The target was a response regulator receiver protein from Geobacteraceae. Its site consisted of two helical stretches and the loops leading into them, and the binder was a 117-residue nanobody. Everything said here about structures and binding comes from computational prediction, not measurement.

Target sequence: MKKQRILVIDDDQTITTLLEGILEWAGFEVCLAGNAAEANKYIWDGVKPALIILDVMMPFLSGEKVAEIYKSNEATRDIPILYASAKSEGELQALVELTGACGYLQKPFGASRVVAAVRKILG

Starting nanobody, numbered sequentially rather than by an antibody scheme: EVQLVESGGGLVQPGGSLTLSCAASGFSIIGYMMAWYRQAPGKKRELVAFIEDNGKTLGMDSVKGRFTISRDNAKNSVYLQMNSLRAEDTAVYYCAAFDILLRGQSWGQGTLVTVSS

Predicted starting complex, target first:
């Protein structure tokens, strides 16, 4: 059975290191990008990810703008997006509804919350 | 100042057991999530076991019931009990600490475990 691929877009290396380790341990293939530009090769080249975990508070191009771009494009609109952010739960829920994301992980989070959230989306 | 020092590695026969220790200095592990990673020759470093600051561990069916992570906040230490060791467990094992607010990470220098008949 092929591993499902998860793309993590976050400029914080502590977050990307943690998520990579947890998600690989849970049986997923993980790709890391520090910003939307770095993410392009995983989005447009070859096999698309089954899920994008997307930081909201990034310099230059925010996560909700990145989500809007992906949801506006036929090639990428069906990829589920899970936000990861320190924003309040109310703010994150509003972003989910506004952008059509699948949910959120509020920072700080532990390993069990990450796995549970991803499993809820991917099965 | 901030240091994680692993110990307890060595040569062990397949099927054997080994306990790794990680002693922290320069900070209290109470505010940290702790983990063991390993890196085999020619392979990417991978998460082995993870323990949150409240003692909750990542799905303890991880490592198929063979490895158990624990923490002793009073001794400022983290342990990895490894049972039923296999050749594929041969690697350098690293202790890692992640700030509970996820603002930083610290790593030890590693301890070598060799499983060989």
């Amino acid at each position: 059975m092929k591993k499902q691929r998860i793309l993590v877009i976050d400029d914080d290396q502590t977050i990307t290191t943690l998520l990579e380790g947890i998600l690989e341990w849970a049986g997923f293939e993980v790709c890391l990008a520090g910003n939307a530009a770095e993410a392009n090769k995983y989005i447009w080249d070859g096999v698309k990810p089954a899920l994008i975990i997307l930081d909201v508070m990034m310099p230059f191009l925010s996560g909700e703008k990145v989500a809007e771009i992906y949801k506006s494009n036929e090639a990428t609109r069906d990829i589920p997006i899970l936000y990861a952010s320190a924003k309040s739960e109310g703010e994150l829920q509003a972003l989910v509804e506004l952008t059509g994301a699948c949910g959120y992980l509020q920072k700080p989070f532990g390993a069990s919350r990450v796995v549970a959230a991803v499993r809820k989306i991917l099965g | 100042e901030v240091q994680l020092v692993e110990s307890g590695g060595g040569l062990v026969q397949p099927g054997g057991s080994l306990t790794l220790s990680c002693a922290a200095s320069g900070f209290s592990i109470i505010g940290y999530m702790m983990a063991w990673y390993r890196q085999a020759p020619g392979k990417k470093r991978e998460l082995v076991a993870f323990i949150e600051d409240n003692g909750k561990t990542l799905g303890m069916d991880s490592v198929k019931g063979r490895f158990t992570i624990s923490r002793d906040n009073a001794k400022n230490s983290v342990y990895l009990q490894m049972n039923s060791l296999r050749a594929e467990d041969t690697a350098v094992y690293y202790c890692a600490a992640f700030d509970i607010l996820l603002r930083g990470q610290s790593w030890g220098q590693g301890t070598l475990v060799t499983v060989s008949s």

The site offered nonpolar surface at target Leu18, Ile22, Trp25 and Ala111, alongside polar residues such as Thr14 and Ser112. The starting nanobody met it with CDR2, CDR3 and part of the framework. Each candidate was made from the running best, initially this design, and compared with it.

The first candidate changed Phe50 to Tyr and Glu52 to Leu in CDR2. Phe50 had rested against target Leu18 and Ala111, while Glu52 hydrogen-bonded to target Ser112 and the Ala111 backbone. Predicted binding after these changes was much weaker, and they were dropped. No reliable pose emerged. Leucine's side chain cannot make glutamate's hydrogen bonds, but either change could have been responsible.

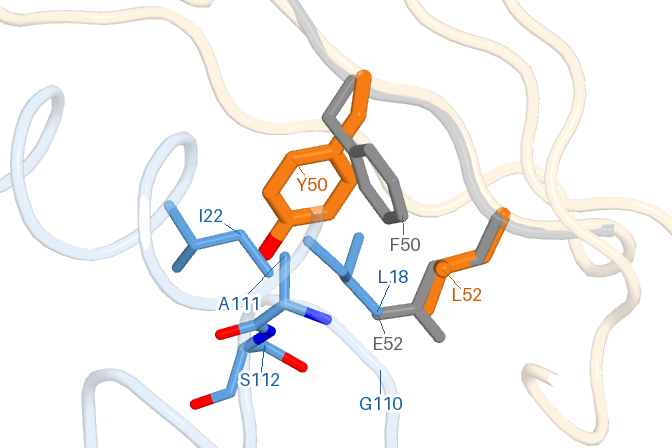
Phe50 to Tyr and Glu52 to Leu, laid onto the earlier pose, with old side chains gray, new ones orange and target residues, including Leu18, Ala111 and Ser112, blue. Dashes in these pictures mark polar contacts in a single prediction; the discussion ignores those that don't recur across predictions.

In CDR3, Phe98 to Tyr altered a ring that lay against target Thr17 and Leu18. With this change, the binder was predicted to hold the target far less avidly, so phenylalanine stayed. The complex could not be modelled with confidence. Tyrosine adds only a hydroxyl, which suggests that the spot lacked room or a hydrogen-bond partner for it.

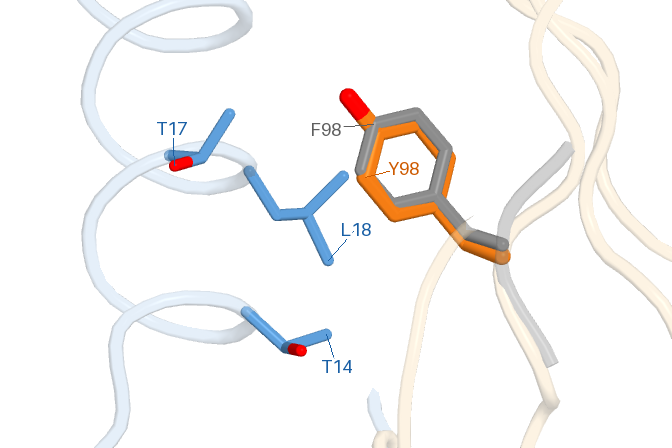
Phe98 to Tyr beside target Thr14, Thr17 and Leu18.

Phe50 to Ile replaced the CDR2 ring touching target Leu18 and Ala111 with a smaller, branched side chain. For predicted binding, this was highly beneficial, and the candidate became the running best. Ile50 kept the Ala111 contact and binder Met33 now reached target Leu18, although binder Val48 lost its backbone hydrogen bond to target Trp25. Less bulk may have let the surfaces settle together more comfortably.

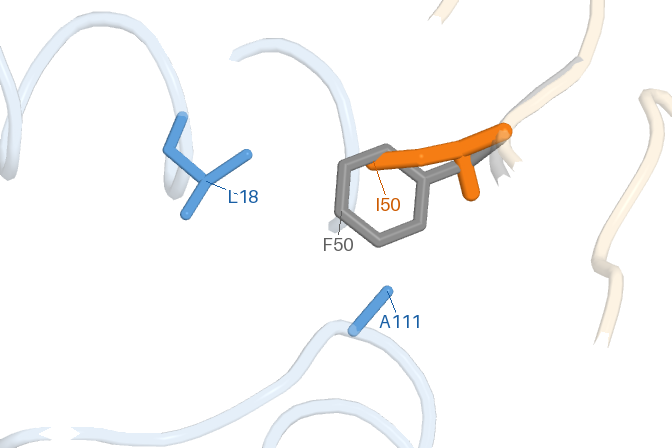
Phe50 to Ile beside target Leu18 and Ala111.

Another candidate paired Ile50 to Phe with Gly104 to Phe in CDR3. Ile50 had contacted target Ala111, and Gly104 only grazed target Thr14. This variant was a much worse predicted binder than the running best and was discarded. It gave no dependable pose. Restoring the less favored ring at position 50 probably contributed, leaving the effect at 104 uncertain.

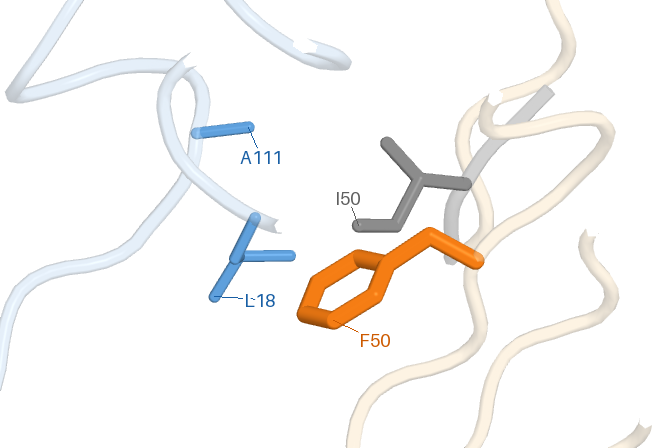
Ile50 to Phe with target Leu18 and Ala111.

Glu52 to Asp and Gly59 to Tyr came together in CDR2. Glu52 had touched target Gly110 and hydrogen-bonded to the Ala111 and Ser112 backbone and the Ser112 side chain; Gly59 made a backbone hydrogen bond to target Trp25. Computed affinity fell sharply, and neither change was kept. The binder's placement was uncertain. Aspartate may have been too short to reach, or tyrosine too bulky for a glycine position.

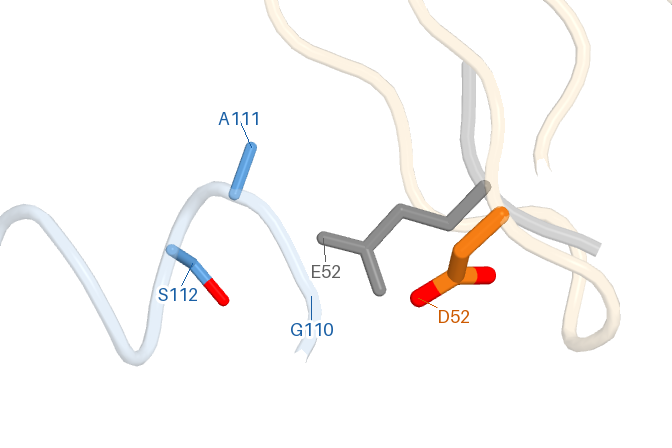
Glu52 to Asp near target Gly110, Ala111 and Ser112.

Met33 to Val in CDR1 accompanied Phe98 to Met. Both original residues had leaned on target Leu18, with Met33 also touching target Gly110 and Phe98 target Thr17. As for this pair, the binder ended up binding far worse in the prediction, and the running best stood. No convincing pose was found. Shortening one side chain and removing the other's ring may have left Leu18 poorly covered.

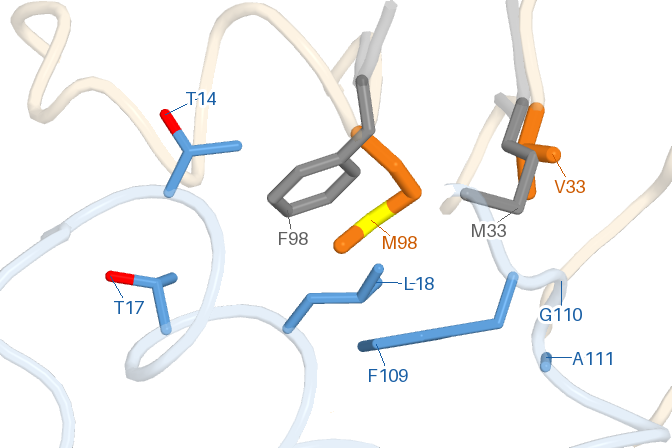
Met33 to Val and Phe98 to Met, laid onto the earlier pose, around target Thr17, Leu18 and Gly110.

Gly59 to Asn in CDR2 was tried with Gln105 to Thr in CDR3. Gly59 had made a backbone hydrogen bond to target Trp25, while Gln105 touched target Thr17 and hydrogen-bonded to the backbone of target Gln13. Binding after these changes was predicted to be far weaker, and both were abandoned. The binder could not be placed reliably. Threonine may have been too short to reach Gln13, or position 59 may have needed the small size and flexibility of glycine.

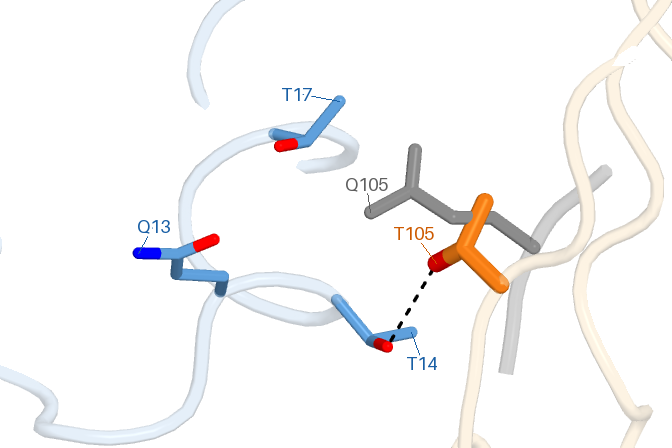
Gln105 to Thr beside target Gln13, Thr14 and Thr17.

Gly104 to Leu added a side chain where the binder had just brushed target Thr14. Modelled binding afterward was much weaker, so the change was rejected. Without a trustworthy pose, there were no contacts to explain why. Leucine may have crowded the target or disturbed the shape of CDR3.

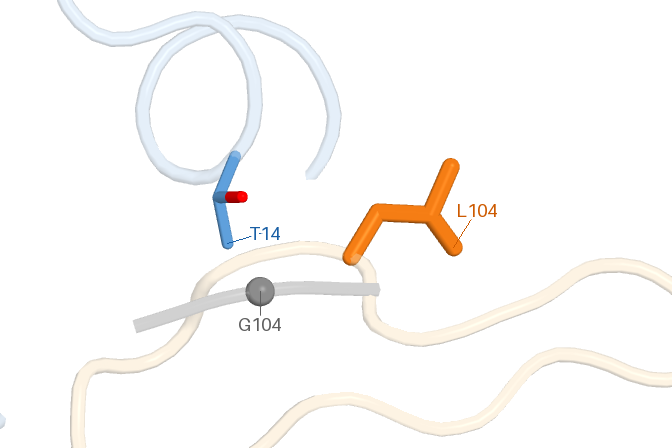
Gly104 to Leu, laid onto the earlier pose, beside target Thr14.

Gly104 to Thr was then combined with Gln105 to Leu. Gly104 had skimmed target Thr14, while Gln105 touched target Thr17 and hydrogen-bonded to the backbone of target Gln13. With these changes, the binder was expected to bind more avidly, and it became the running best. Thr104 made a backbone hydrogen bond to Thr14, and Leu105 lay against Thr14 and Thr17. Binder Ile100 gained target Ile15, Leu18 and Pro108, as binder Leu102 left target Ile15, Pro108 and Phe109. CDR3 seemed to have reseated itself, though this candidate alone could not show which change helped.

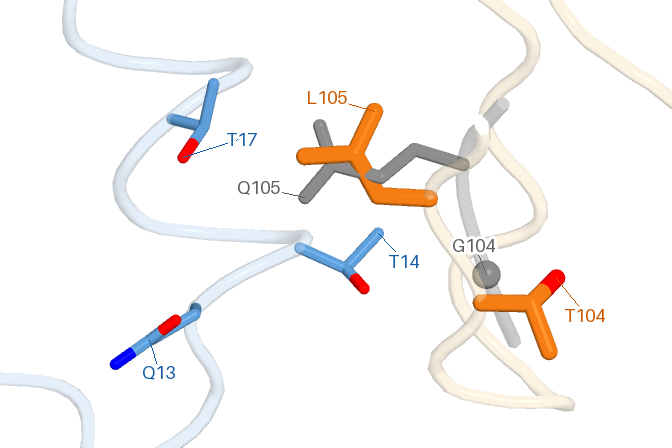
Gly104 to Thr and Gln105 to Leu beside target Gln13, Thr14 and Thr17.

Glu52 to Tyr replaced the CDR2 carboxylate that sat against target Gly110 and hydrogen-bonded to target Ala111 and Ser112. For computed binding, the change was very harmful, and glutamate remained. No pose was credible. A carboxylate suits the exposed backbone NH groups at the start of a helix, and tyrosine probably could not reproduce that arrangement.

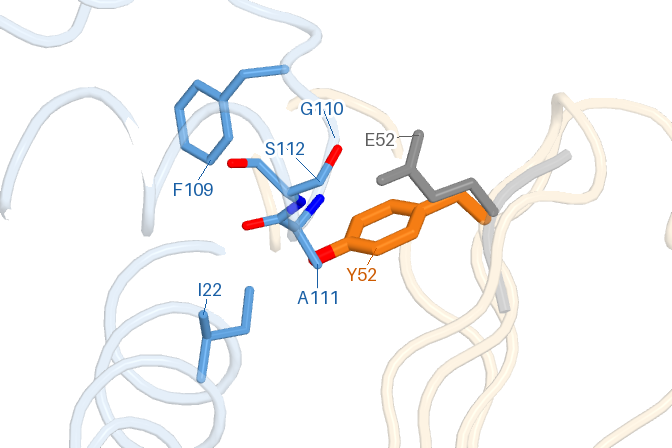
Glu52 to Tyr, laid onto the earlier pose, near target Gly110, Ala111 and Ser112.

Lys56 to Ser and Leu58 to Val shortened two CDR2 residues. Both had touched target Ser112, and Leu58 also met target Trp25 and Ala111. The variant was a far poorer predicted binder than the running best and was set aside. Ser56 made no lasting contact, and Val58 kept only Trp25 and Ala111. Binder Met60 reached Trp25, but binder Glu52 lost its hydrogen bonds to Ser112. A looser hold around that serine was the likely cost.

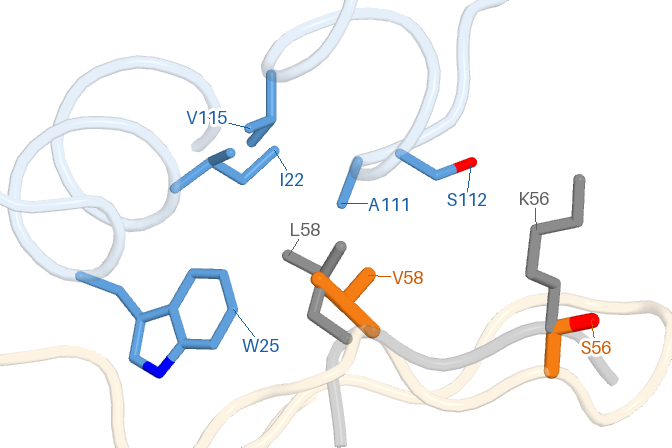
Lys56 to Ser and Leu58 to Val with target Trp25, Ala111 and Ser112.

Ile50 to Val trimmed one carbon from the side chain facing target Ala111. Predicted affinity dropped steeply, so isoleucine was retained. Val50 still touched Ala111, but CDR3 shifted: Phe98 lost target Thr17, and Ile100 gave up target Ile15 and Leu18 to binder Leu102. Since phenylalanine had also fared worse, position 50 appeared to need an intermediate size.

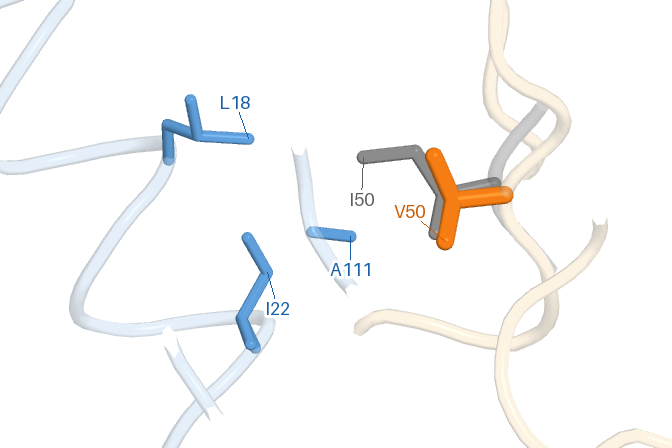
Ile50 to Val among target Leu18, Ile22 and Ala111.

Leu105 to Gln restored the starting residue where leucine had contacted target Thr14 and Thr17. The binder ended up with better predicted binding and became the running best. Gln105 again hydrogen-bonded to the backbone of target Gln13, which probably suited this polar edge better than nonpolar contact did. The design now differed from the earlier Phe50 to Ile candidate only by Thr104, so the gain between them belonged to that threonine.

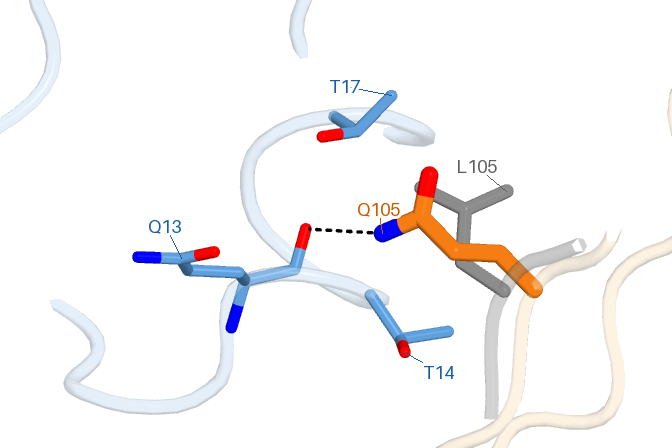
Leu105 to Gln beside target Gln13, Thr14 and Thr17.

Leu58 to Phe enlarged the CDR2 residue lying against target Trp25, Ala111 and Ser112. Binding after this change was computed to be much weaker, and leucine stayed. The ring kept those partners, but its neighbors suffered: binder Leu47 lost Trp25, Ile50 lost Ala111, and Glu52 lost its bond to the Ser112 backbone. The extra bulk may have wedged the surfaces apart.

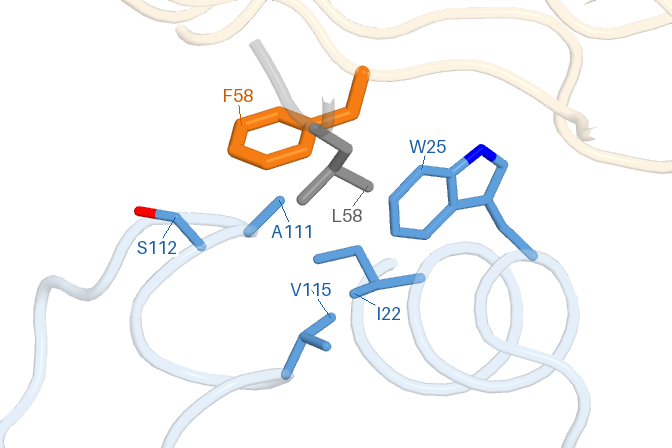
Leu58 to Phe near target Trp25, Ala111 and Ser112.

Met33 to Phe came with Ile100 to Val. Met33 had touched target Leu18 and Gly110, while Ile100 nestled among target Ile15, Leu18, Lys107, Pro108 and Phe109. With both changes, the binder was predicted to bind far less avidly, and neither was carried forward. Phe33 met Phe109 and Gly110, and Val100 kept only Ile15 and Pro108. Neither reached Leu18, and binder Ile50 lost target Ile22 and Ala111, suggesting a broadly poorer nonpolar fit.

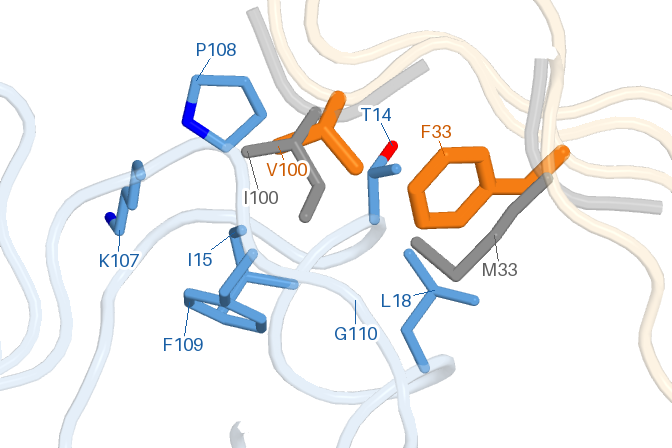
Met33 to Phe and Ile100 to Val around target Ile15, Leu18, Pro108, Phe109 and Gly110.

Leu58 to Gly and Ile100 to Tyr altered two regions, the first against target Trp25, Ala111 and Ser112, the second against the target patch around Ile15 and Pro108. For modelled binding, the combination was very damaging, and it was dropped. Gly58 scarcely reached Ser112, and Tyr100 lay on target Phe109 and Gly110. Binder Met60 and Leu102 picked up contacts, apparently too little to replace two well-fitted aliphatic side chains.

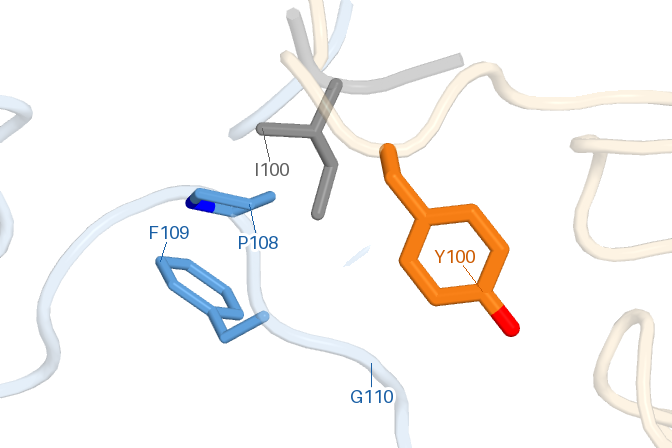
Ile100 to Tyr, with the old binder laid onto the new pose, beside target Pro108, Phe109 and Gly110.

Arg103 to Tyr changed a CDR3 residue that formed a salt bridge with target Asp12 and a backbone hydrogen bond to target Thr14. This variant was a much worse predicted binder than the running best, so arginine remained. Tyr103 kept the backbone bond and touched target Ile15, which binder Ile100 lost. The missing charge pair and that displacement were plausible causes.

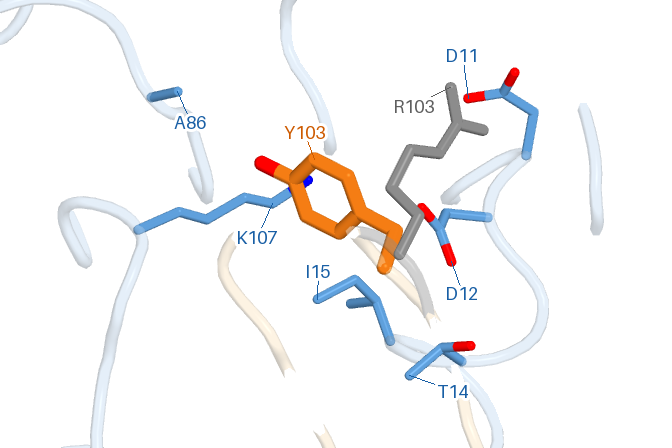
Arg103 to Tyr near target Asp12, Thr14 and Ile15.

The best design overall was the one produced by Leu105 to Gln. It differed from the start by Phe50 to Ile and Gly104 to Thr, had a confidently modelled interface, and was predicted to bind far better.

Final sequence: EVQLVESGGGLVQPGGSLTLSCAASGFSIIGYMMAWYRQAPGKKRELVAIIEDNGKTLGMDSVKGRFTISRDNAKNSVYLQMNSLRAEDTAVYYCAAFDILLRTQSWGQGTLVTVSS

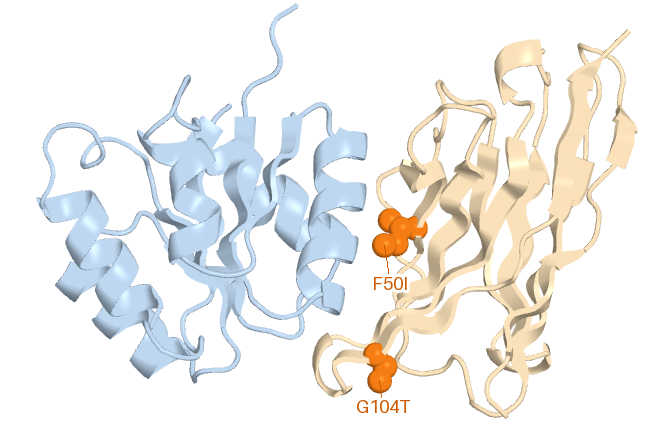
The whole final complex, with the target pale blue, the binder pale orange and side chains differing from the start as orange spheres.

Against this target, the predictions favor a closely fitted nonpolar center. On the binder, that means Met33 and Phe98 over target Leu18, Ile50 against target Ile22 and Ala111, Leu47 and Leu58 beside target Trp25, and Ile100 at target Ile15 and Pro108. Around it they favor polar partners: binder Glu52 at target Ala111 and Ser112, Arg103 opposite target Asp12, and Gln105 at the target Gln13 backbone. Binder Lys44 paired with target Glu20 and Glu24, though it, like Leu47, was never varied. Threonine is preferred at 104, perhaps for its effect on loop shape. The predictions argue against aromatic rings at 50, 52, 58 and 103, a hydroxyl on the ring at 98, leucine at 104 or 105, and shrinking position 50 to valine.